Researcher: The target is an Ig-like domain-containing protein from Chelicerata: MNLPCDIQSTIPDDEVYLVLWYKDEIAMPIYSLDARRGKLGQARHASSEELTGRSFFSAKEHPAVLQIDRISLDDEGIYRCRVDFKKARTRHSAILVTVVGK

The starting nanobody, numbered sequentially along the chain, is: QVQLVESGGGSVQAGGSLRLSCAASGSTDDNRVMGWFRQAPGKEREGVAALLRRKGLAYYADSVKGRFTVSLDNAKNTVYLQMNSLKPEDTALYYCAAGAALVLSRTKPEGWDYWGQGTQVTVSA

This is the structural model for those sequences.
């Protein structure tokens, strides 16, 4: 499952500082990419215990994607992506995930 | 195949309320997510609210959170949008949408499979 998030700035020579993923109404991010100390290739990735070992945020694609493998019914929900830039305003987007059960 | 028919649009003064309805007919496998979009003149269509039918989870755009409530009547296969404390900025053509895709954007119309014809909401100062 690939969850898209556009991380390209509308301002020239801007930088991505943070990408934070949230699920449902939970305040704690389920995935974070911290690029404040360098470029995206040197960013620090962290995930919740529920996503450990089965998730990765790829900035190589346009739009960028949060990859989640081995999906189950528990993965159904509302995912929010927050992107903090150096110059541009914080970007928010939201994705609904439905999972077809057996 | 899902067919969507909106109703309940109209004109109201700022601070007023309206209730939109969207009656869905057809396969329940094709409308696992139902939602509302709006398009103001000169603007792109934007997601307003959405409901995951199985879990009953609701999403709201920040601009309407606390003022709008989405709900479902499963027996009538009808989704509602209760709009309270309306502002002139809420003036738009409101669309009902439905989808069954694994991943749907609530802020963008791409990937939503079925659309209603729209119902106009006008909020005067």
């Amino acid at each position: 499952m690939n969850l898209p998030c556009d991380i390209q700035s509308t301002i020239p020579d801007d930088e991505v500082y943070l990408v934070l993923w949230y699920k449902d109404e939970i305040a704690m991010p389920i995935y974070s990419l911290d690029a404040r100390r360098g470029k995206l290739g040197q960013a620090r990735h962290a995930s919740s215990e529920e996503l450990t070992g089965r998730s990765f945020f790829s900035a190589k694609e346009h739009p960028a994607v949060l990859q989640i493998d081995r999906i189950s019914l528990d993965d159904e929900g509302i995912y929010r992506c927050r992107v903090d830039f150096k110059k541009a305003r914080t970007r928010h987007s939201a994705i609904l995930v439905t999972v077809v059960g057996k | 195949q899902v067919q969507l028919v909106e109703s309940g649009g109209g004109s109201v003064q700022a601070g007023g309320s309206l209730r939109l309805s969207c009656a869905a007919s057809g396969s329940t496998d094709d409308n696992r997510v139902m939602g509302w979009f709006r398009q103001a003149p000169g603007k792109e269509r934007e997601g307003v609210a959405a409901l995951l039918r199985r879990k009953g989870l609701a999403y709201y755009a920040d601009s309407v959170k606390g003022r709008f409530t989405v709900s479902l009547d499963n027996a009538k296969n009808t989704v509602y949008l209760q709009m309270n404390s309306l502002k002139p900025e809420d003036t738009a053509l409101y669309y009902c949408a439905a989808g069954a895709a694994l991943v749907l954007s609530r802020t963008k119309p791409e990937g939503w499979d079925y659309w209603g014809q729209g119902t106009q909401v006008t909020v005067s100062a």

Modeller: All structures and binding outcomes here are computed, not measured.

Researcher: The first mutant changes the nanobody's Leu52 to Val in CDR2, with Leu102 to Ile and Leu104 to Phe in CDR3. How does it fare?

Modeller: It underperforms the starting design in silico. Neither has a reliable predicted binding position, so contacts cannot explain the difference.

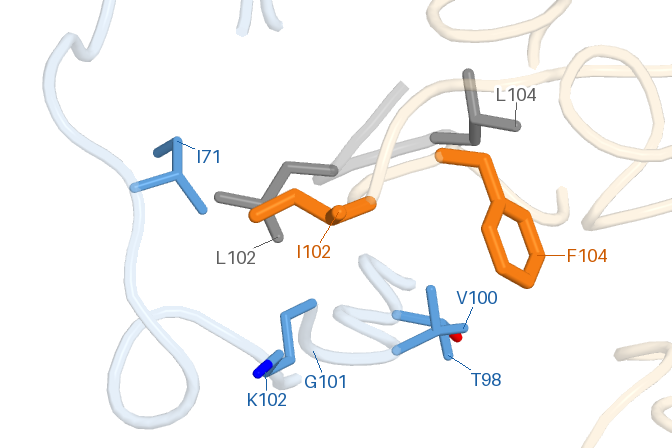
Leu102 to Ile and Leu104 to Phe near target Thr98 and Val100, with the old binder overlaid on the new pose, old side chains gray, new ones orange and target residues blue. In every panel, a dashed line is a polar contact in that particular model; the text follows the consensus of the predictions, so the two can differ.

Researcher: What about Leu104 to Val with Ser105 to Thr?

Modeller: Predicted affinity rises, making this the current lead. A credible pose emerges, with Val104 brushing the target's Ala94, Ile95 and Leu96, and Thr105 grazing Ala94. Both new residues are beta-branched, which may favor an extended CDR3 alongside that target strand.

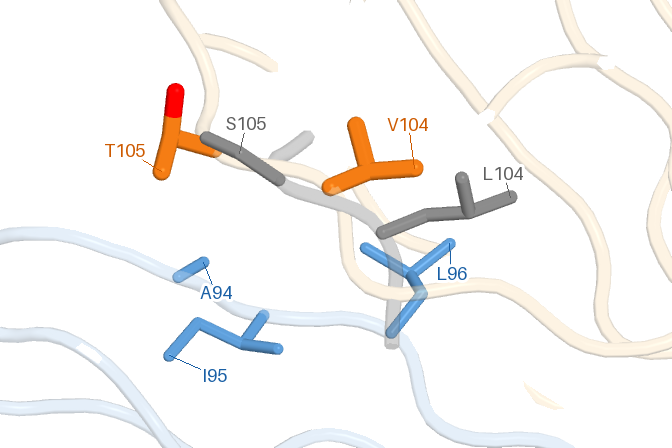
Leu104 to Val and Ser105 to Thr beside target Ala94, Ile95 and Leu96.

Researcher: And Arg106 to Val, further along CDR3?

Modeller: Predicted affinity is essentially unchanged, so the current lead stands. Arginine only skims target Ala94, whereas valine forms a backbone-to-backbone hydrogen bond with it and packs against Ala94, Ile95 and Leu96. These extra contacts bring no clear gain.

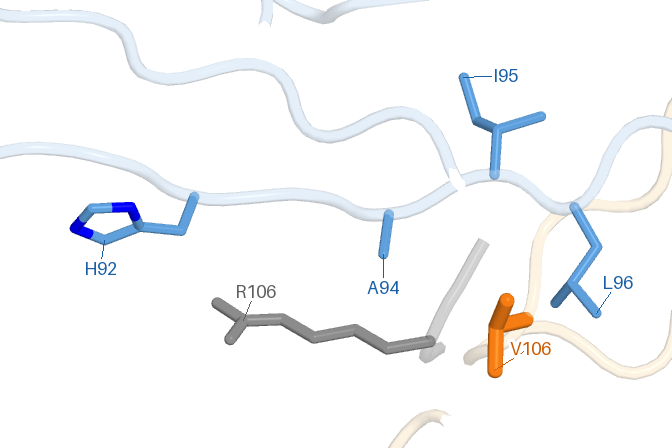
Arg106 to Val with target His92, Ala94, Ile95 and Leu96.

Researcher: Suppose we combine Met34 to Phe in CDR1 with Leu52 to Ile, Ala101 to Leu and Val104 to Ile.

Modeller: That is computed to be unfavorable, and the pose becomes uncertain. In the current lead, Leu52 rests on target Glu76, Gly77, Ile78, Leu96 and Thr98, Ala101's backbone bonds to Thr98, and Met34 makes no lasting contact. No single mutation can be blamed.

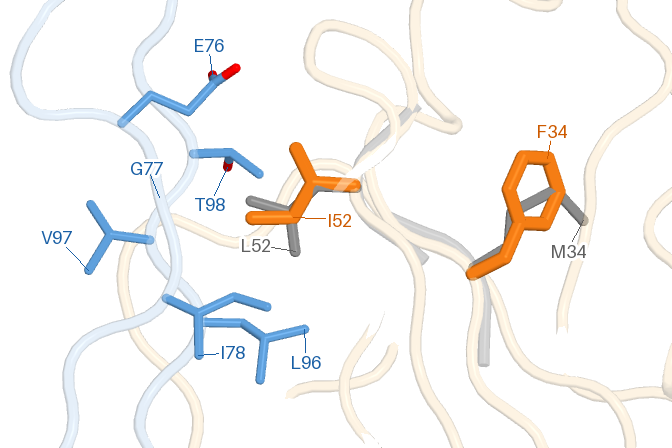
Leu52 to Ile and Met34 to Phe, with target Glu76, Ile78, Leu96 and Thr98.

Researcher: What does Leu102 to Ser do alone?

Modeller: The mutant is level by the score and is not kept. Leucine lightly touches target Leu96, Val97 and Thr98, and serine only Thr98. A large hydrophobic side chain seems dispensable here.

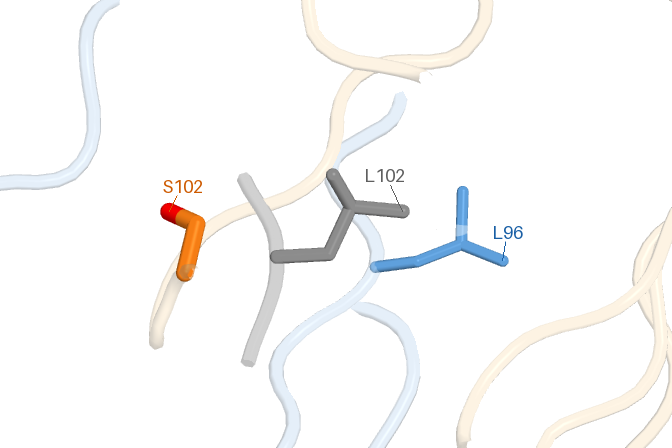
Leu102 to Ser near target Leu96.

Researcher: Within CDR2, how about Ala50 to Met, Lys55 to Arg and Ala58 to Tyr?

Modeller: These are expected to reduce affinity, and no dependable pose remains. Previously the alanines just reach target Leu96 and Ile78, while Lys55 bonds to the backbone of target Glu76 despite the like charge of target Lys23 nearby. All three replacements are larger, so crowding is plausible.

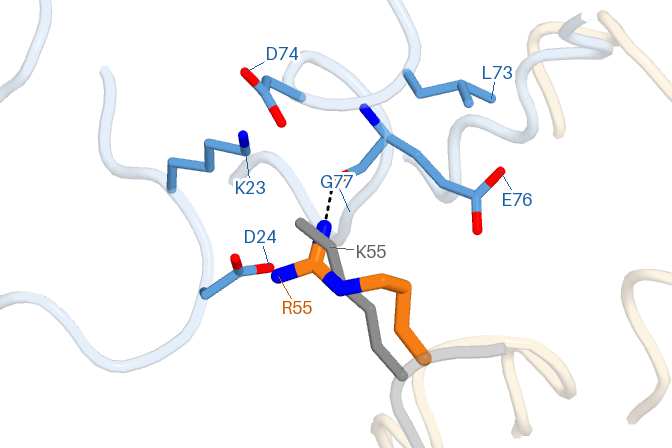
Lys55 to Arg near target Lys23, Asp24 and Glu76.

Researcher: And Leu52 to Gly by itself?

Modeller: Predicted affinity falls sharply. Glycine removes the side chain that spans the target's Glu76 to Ile78 stretch, Leu96 and Thr98, and the pose is no longer trustworthy. Hydrophobic bulk here probably anchors CDR2, though glycine's flexibility could also hurt.

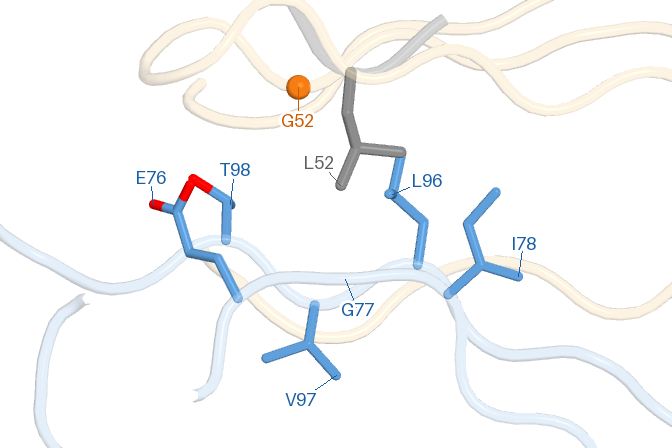
Leu52 to Gly facing target Glu76, Gly77, Ile78, Leu96 and Thr98.

Researcher: What happens with Val33 to Ile in CDR1 and Arg54 to Tyr in CDR2?

Modeller: The pair is inferior by the score, with no settled pose. In the current lead, Val33 lies against target Thr98, while Arg54 forms a salt bridge with target Glu76 and bonds to Leu73's backbone. Tyrosine cannot replace that positive charge, a likely cost, although Ile33 may contribute.

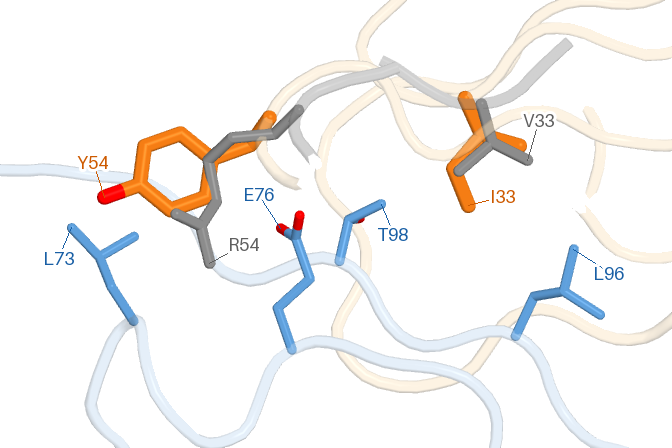
Arg54 to Tyr and Val33 to Ile, with target Leu73, Glu76, Leu96 and Thr98.

Researcher: Next is Ala58 to Pro, Leu102 to Ser and Val103 to Asn.

Modeller: This outperforms the current lead in silico and replaces it. Pro58 grazes target Ile78 as alanine does. The backbones of Ser102 and Asn103 now bond to target Thr98, while Ala101 loses that bond. Val103 had packed against target Ile95, and now Val104, Arg106 and Thr107 meet target Met1, Pro4 and Ala94, respectively. CDR3 appears to reseat itself, though credit cannot be divided.

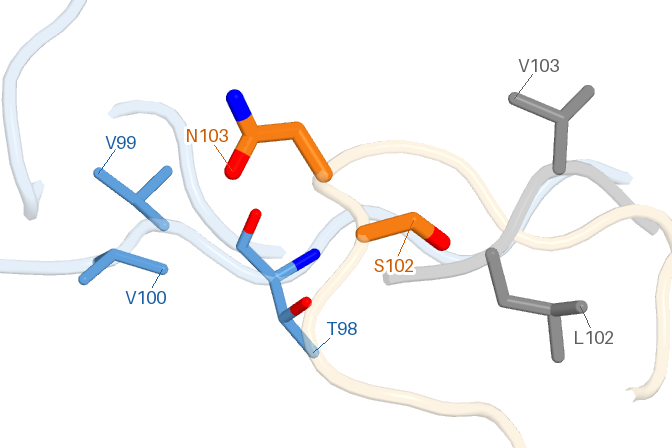
Val103 to Asn and Leu102 to Ser near target Thr98, Val99 and Val100, with the old binder overlaid on the new pose.

Researcher: Then Leu52 to Ile, Asn103 to Val and Arg106 to Val?

Modeller: Predicted affinity rises, and all three are carried forward. Ile52 keeps target Gly77 and Leu96, trading Ile78 for Glu76 and Thr98. Val103 gives up its Thr98 bond to pack on target Met1. Val106 leaves target Pro4, packs on Ala94 and Leu96, and pairs backbones with Ala94.

The nanobody's Arg32, Ala101 and Ser102 also gain hydrogen bonds to Thr98, although Val104 loses some packing. CDR3 seems to pair with the target like an added beta strand. Ile52 and Val106 each appeared in earlier mutants without a gain, so context probably matters.

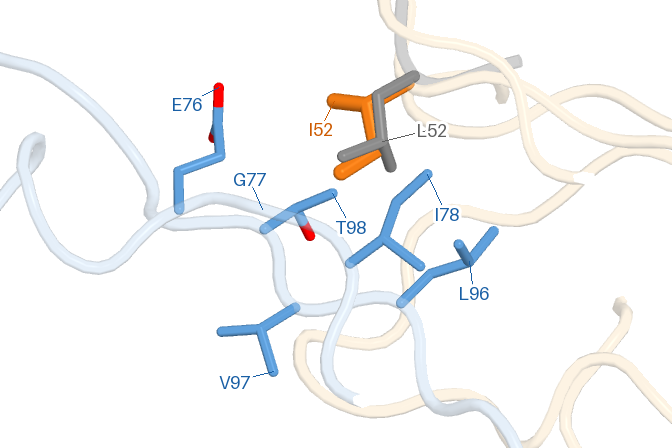
Leu52 to Ile with target Glu76, Gly77, Ile78, Leu96 and Thr98.

Researcher: How does Val104 to Tyr compare?

Modeller: It is computed to be unfavorable. The backbone bond to target Leu96 survives and Thr105 gains packing on target Ile95, but Arg32 and Ile52 lose their packing on Thr98, and Trp112 on Leu96. The ring may displace neighboring contacts, consistent with the poorer mutants carrying Phe or Ile here.

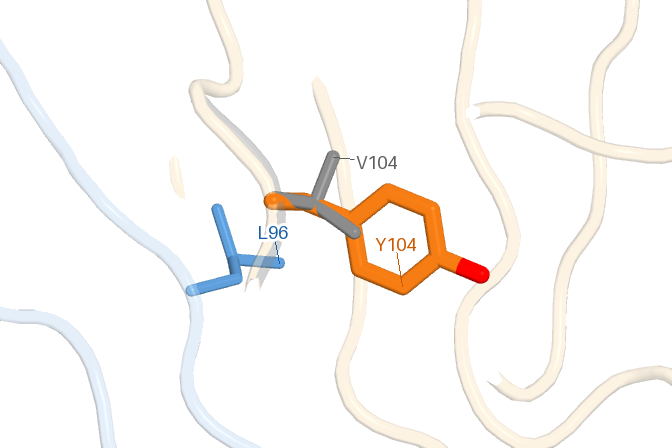
Val104 to Tyr beside target Leu96.

Researcher: And Ala101 to Leu, Ser102 to Pro and Thr105 to Glu?

Modeller: Predicted affinity holds steady, and the current lead stays. Positions 101 and 102 keep their backbone bonds to target Thr98, which may explain the tolerance. Glu105 packs against target Pro4, where threonine only brushes Pro4, Ala94 and Ile95.

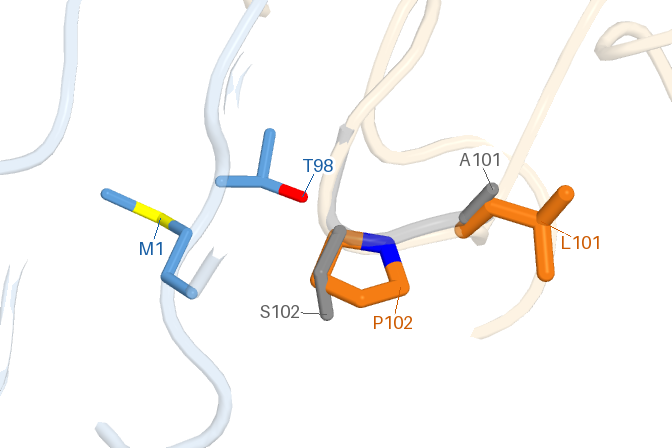
Ser102 to Pro and Ala101 to Leu near target Met1 and Thr98.

Researcher: What of Ala101 to Val, Val106 to Ile and Trp112 to Asn, all in CDR3?

Modeller: The mutant is far inferior by the score. Backbone bonds at 101 and 106 persist, but Ile106 stops packing on target Ala94, and Asn112 loses tryptophan's contact with Leu96. Arg32's bond to Thr98 also goes, despite new packing elsewhere. Losing the aromatic cover over Leu96 is a plausible cause, but is not isolated.

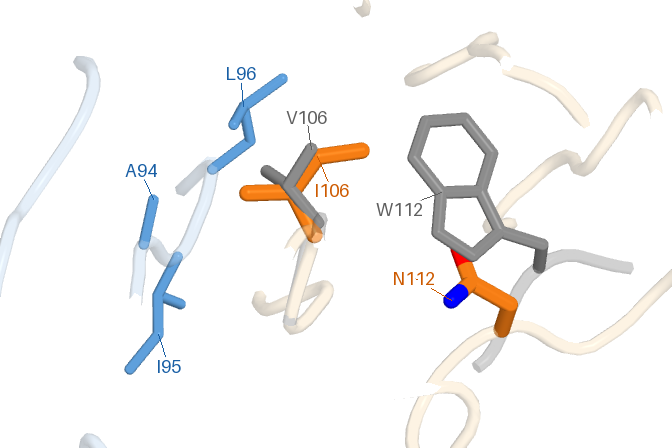
Val106 to Ile and Trp112 to Asn beside target Ala94, Ile95 and Leu96.

Researcher: Consider Leu57 to Arg and Tyr59 to Arg in CDR2, plus Ser102 to Lys and Thr107 to Ser.

Modeller: Predicted affinity falls steeply, leaving no convincing pose. Beforehand, Leu57 packs against target Asp24, Tyr59 against Ala94, Ser102 bonds to Thr98, and Thr107 skims Ala94. Three added positive charges may disrupt this fit, particularly with target Arg80 nearby.

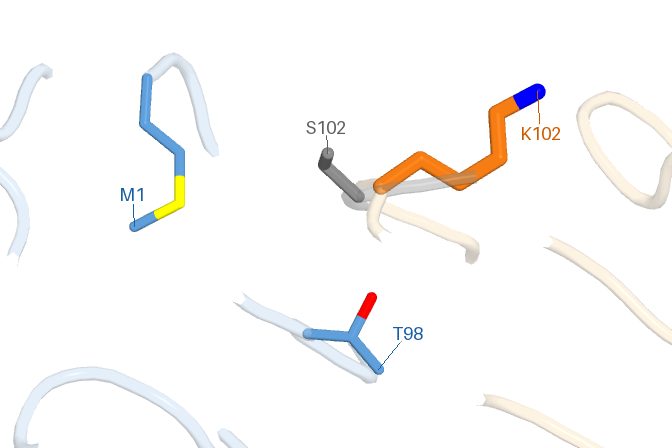
Ser102 to Lys near target Met1 and Thr98.

Researcher: What about Ala101 to Arg alone?

Modeller: It is expected to enhance affinity and joins the current lead. Both residues bond to target Thr98 through their backbone, and no new contact explains the gain.

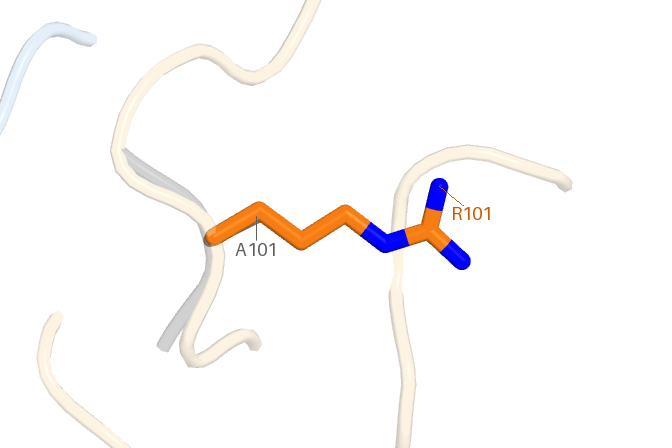
Ala101 to Arg, with no target residue close enough to be drawn.

Researcher: And Asp29 to Ser in CDR1, with Thr107 to Asn, Glu110 to Ser and Gly111 to His in CDR3?

Modeller: The set is superior by the score and is kept. None of these positions contacts the target consistently, before or after. Removing two negative charges or altering loop shape might help indirectly.

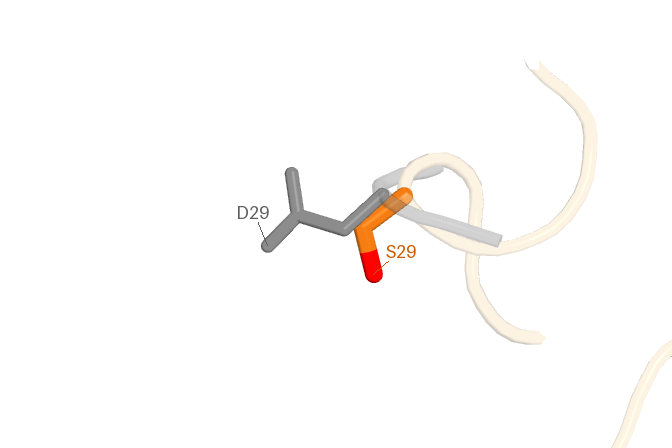
Asp29 to Ser, with no target residue within drawing range.

Researcher: How do Arg32 to Gln, Ala50 to Ile and Arg101 to Tyr fare?

Modeller: They underperform badly in silico. Arg32's packing on target Thr98 dwindles to light contact with target Thr98 and Lys102. Position 101 only grazes Thr98 here, as either residue. Ile50 presses more closely on target Leu96 than alanine, but Ile52 loses Thr98. A looser hold around Thr98 may be responsible.

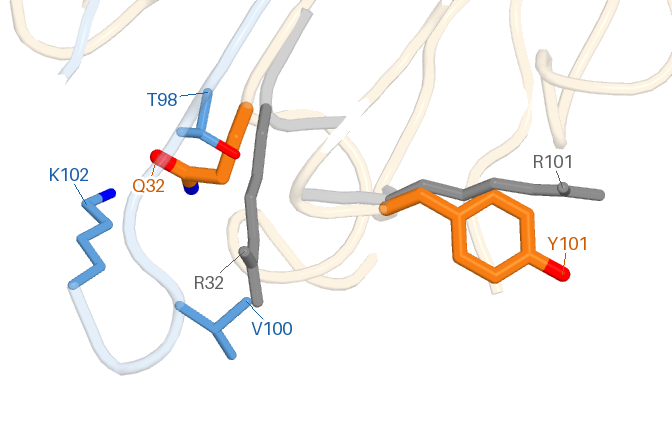
Arg32 to Gln and Arg101 to Tyr near target Thr98, Val100 and Lys102.

Researcher: And Leu51 to Phe in CDR2 with Thr105 to Tyr?

Modeller: That is computed to be strongly unfavorable. Phe51 just reaches target Leu96, where leucine has no steady contact. Tyr105 turns threonine's light touches into packing on target Pro4 and Ile95, and bonds to Pro4's backbone. These added contacts do not explain the decline.

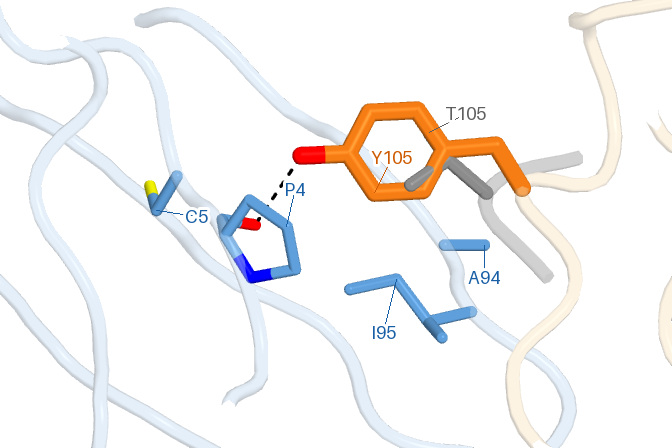
Thr105 to Tyr with target Pro4, Cys5, Ala94 and Ile95.

Researcher: Which design is best overall?

Modeller: The lead completed by Ser29, Asn107, Ser110 and His111 far outperforms the start in silico and has a confidently predicted interface: QVQLVESGGGSVQAGGSLRLSCAASGSTSDNRVMGWFRQAPGKEREGVAALIRRKGLPYYADSVKGRFTVSLDNAKNTVYLQMNSLKPEDTALYYCAAGARSVVTVNKPSHWDYWGQGTQVTVSA

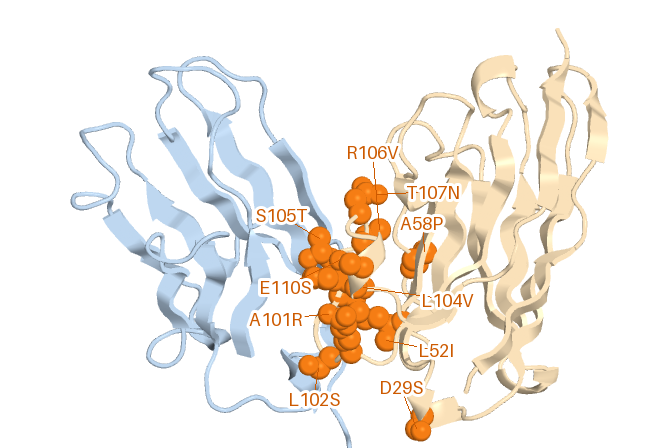
The final complex, with the target pale blue, the binder pale orange and side chains differing from the start as orange spheres.

Researcher: What does this target want from a binder?

Modeller: The predictions favor a CDR3 running alongside the target's Ala94 to Thr98 strand, with Ser102, Val104 and Val106 pairing backbones with Thr98, Leu96 and Ala94, respectively. Compact valines suit 104 and 106, while 102 tolerates several side chains. Arginine is favored at 101, for unclear reasons.

The nanobody's Val33, Val106 and Trp112 cover target Leu96, Val103 meets Met1, and Arg32 packs on Thr98. In CDR2, the predictions favor a sizable aliphatic residue at 52 and positive charges at 54 and 55, forming salt bridges with target Glu76 and Asp24. Leu57 also rests on Asp24, and Tyr59 lies across target Ile78, Arg80 and Ala94.

The clearest things to avoid are glycine at 52 and tyrosine at 104. Less certainly, because those mutations come in groups, the predictions discourage enlarging Ala50, replacing Arg32, Arg54 or Trp112, putting arginines at 57 and 59, and pairing aromatic rings at 51 and 105.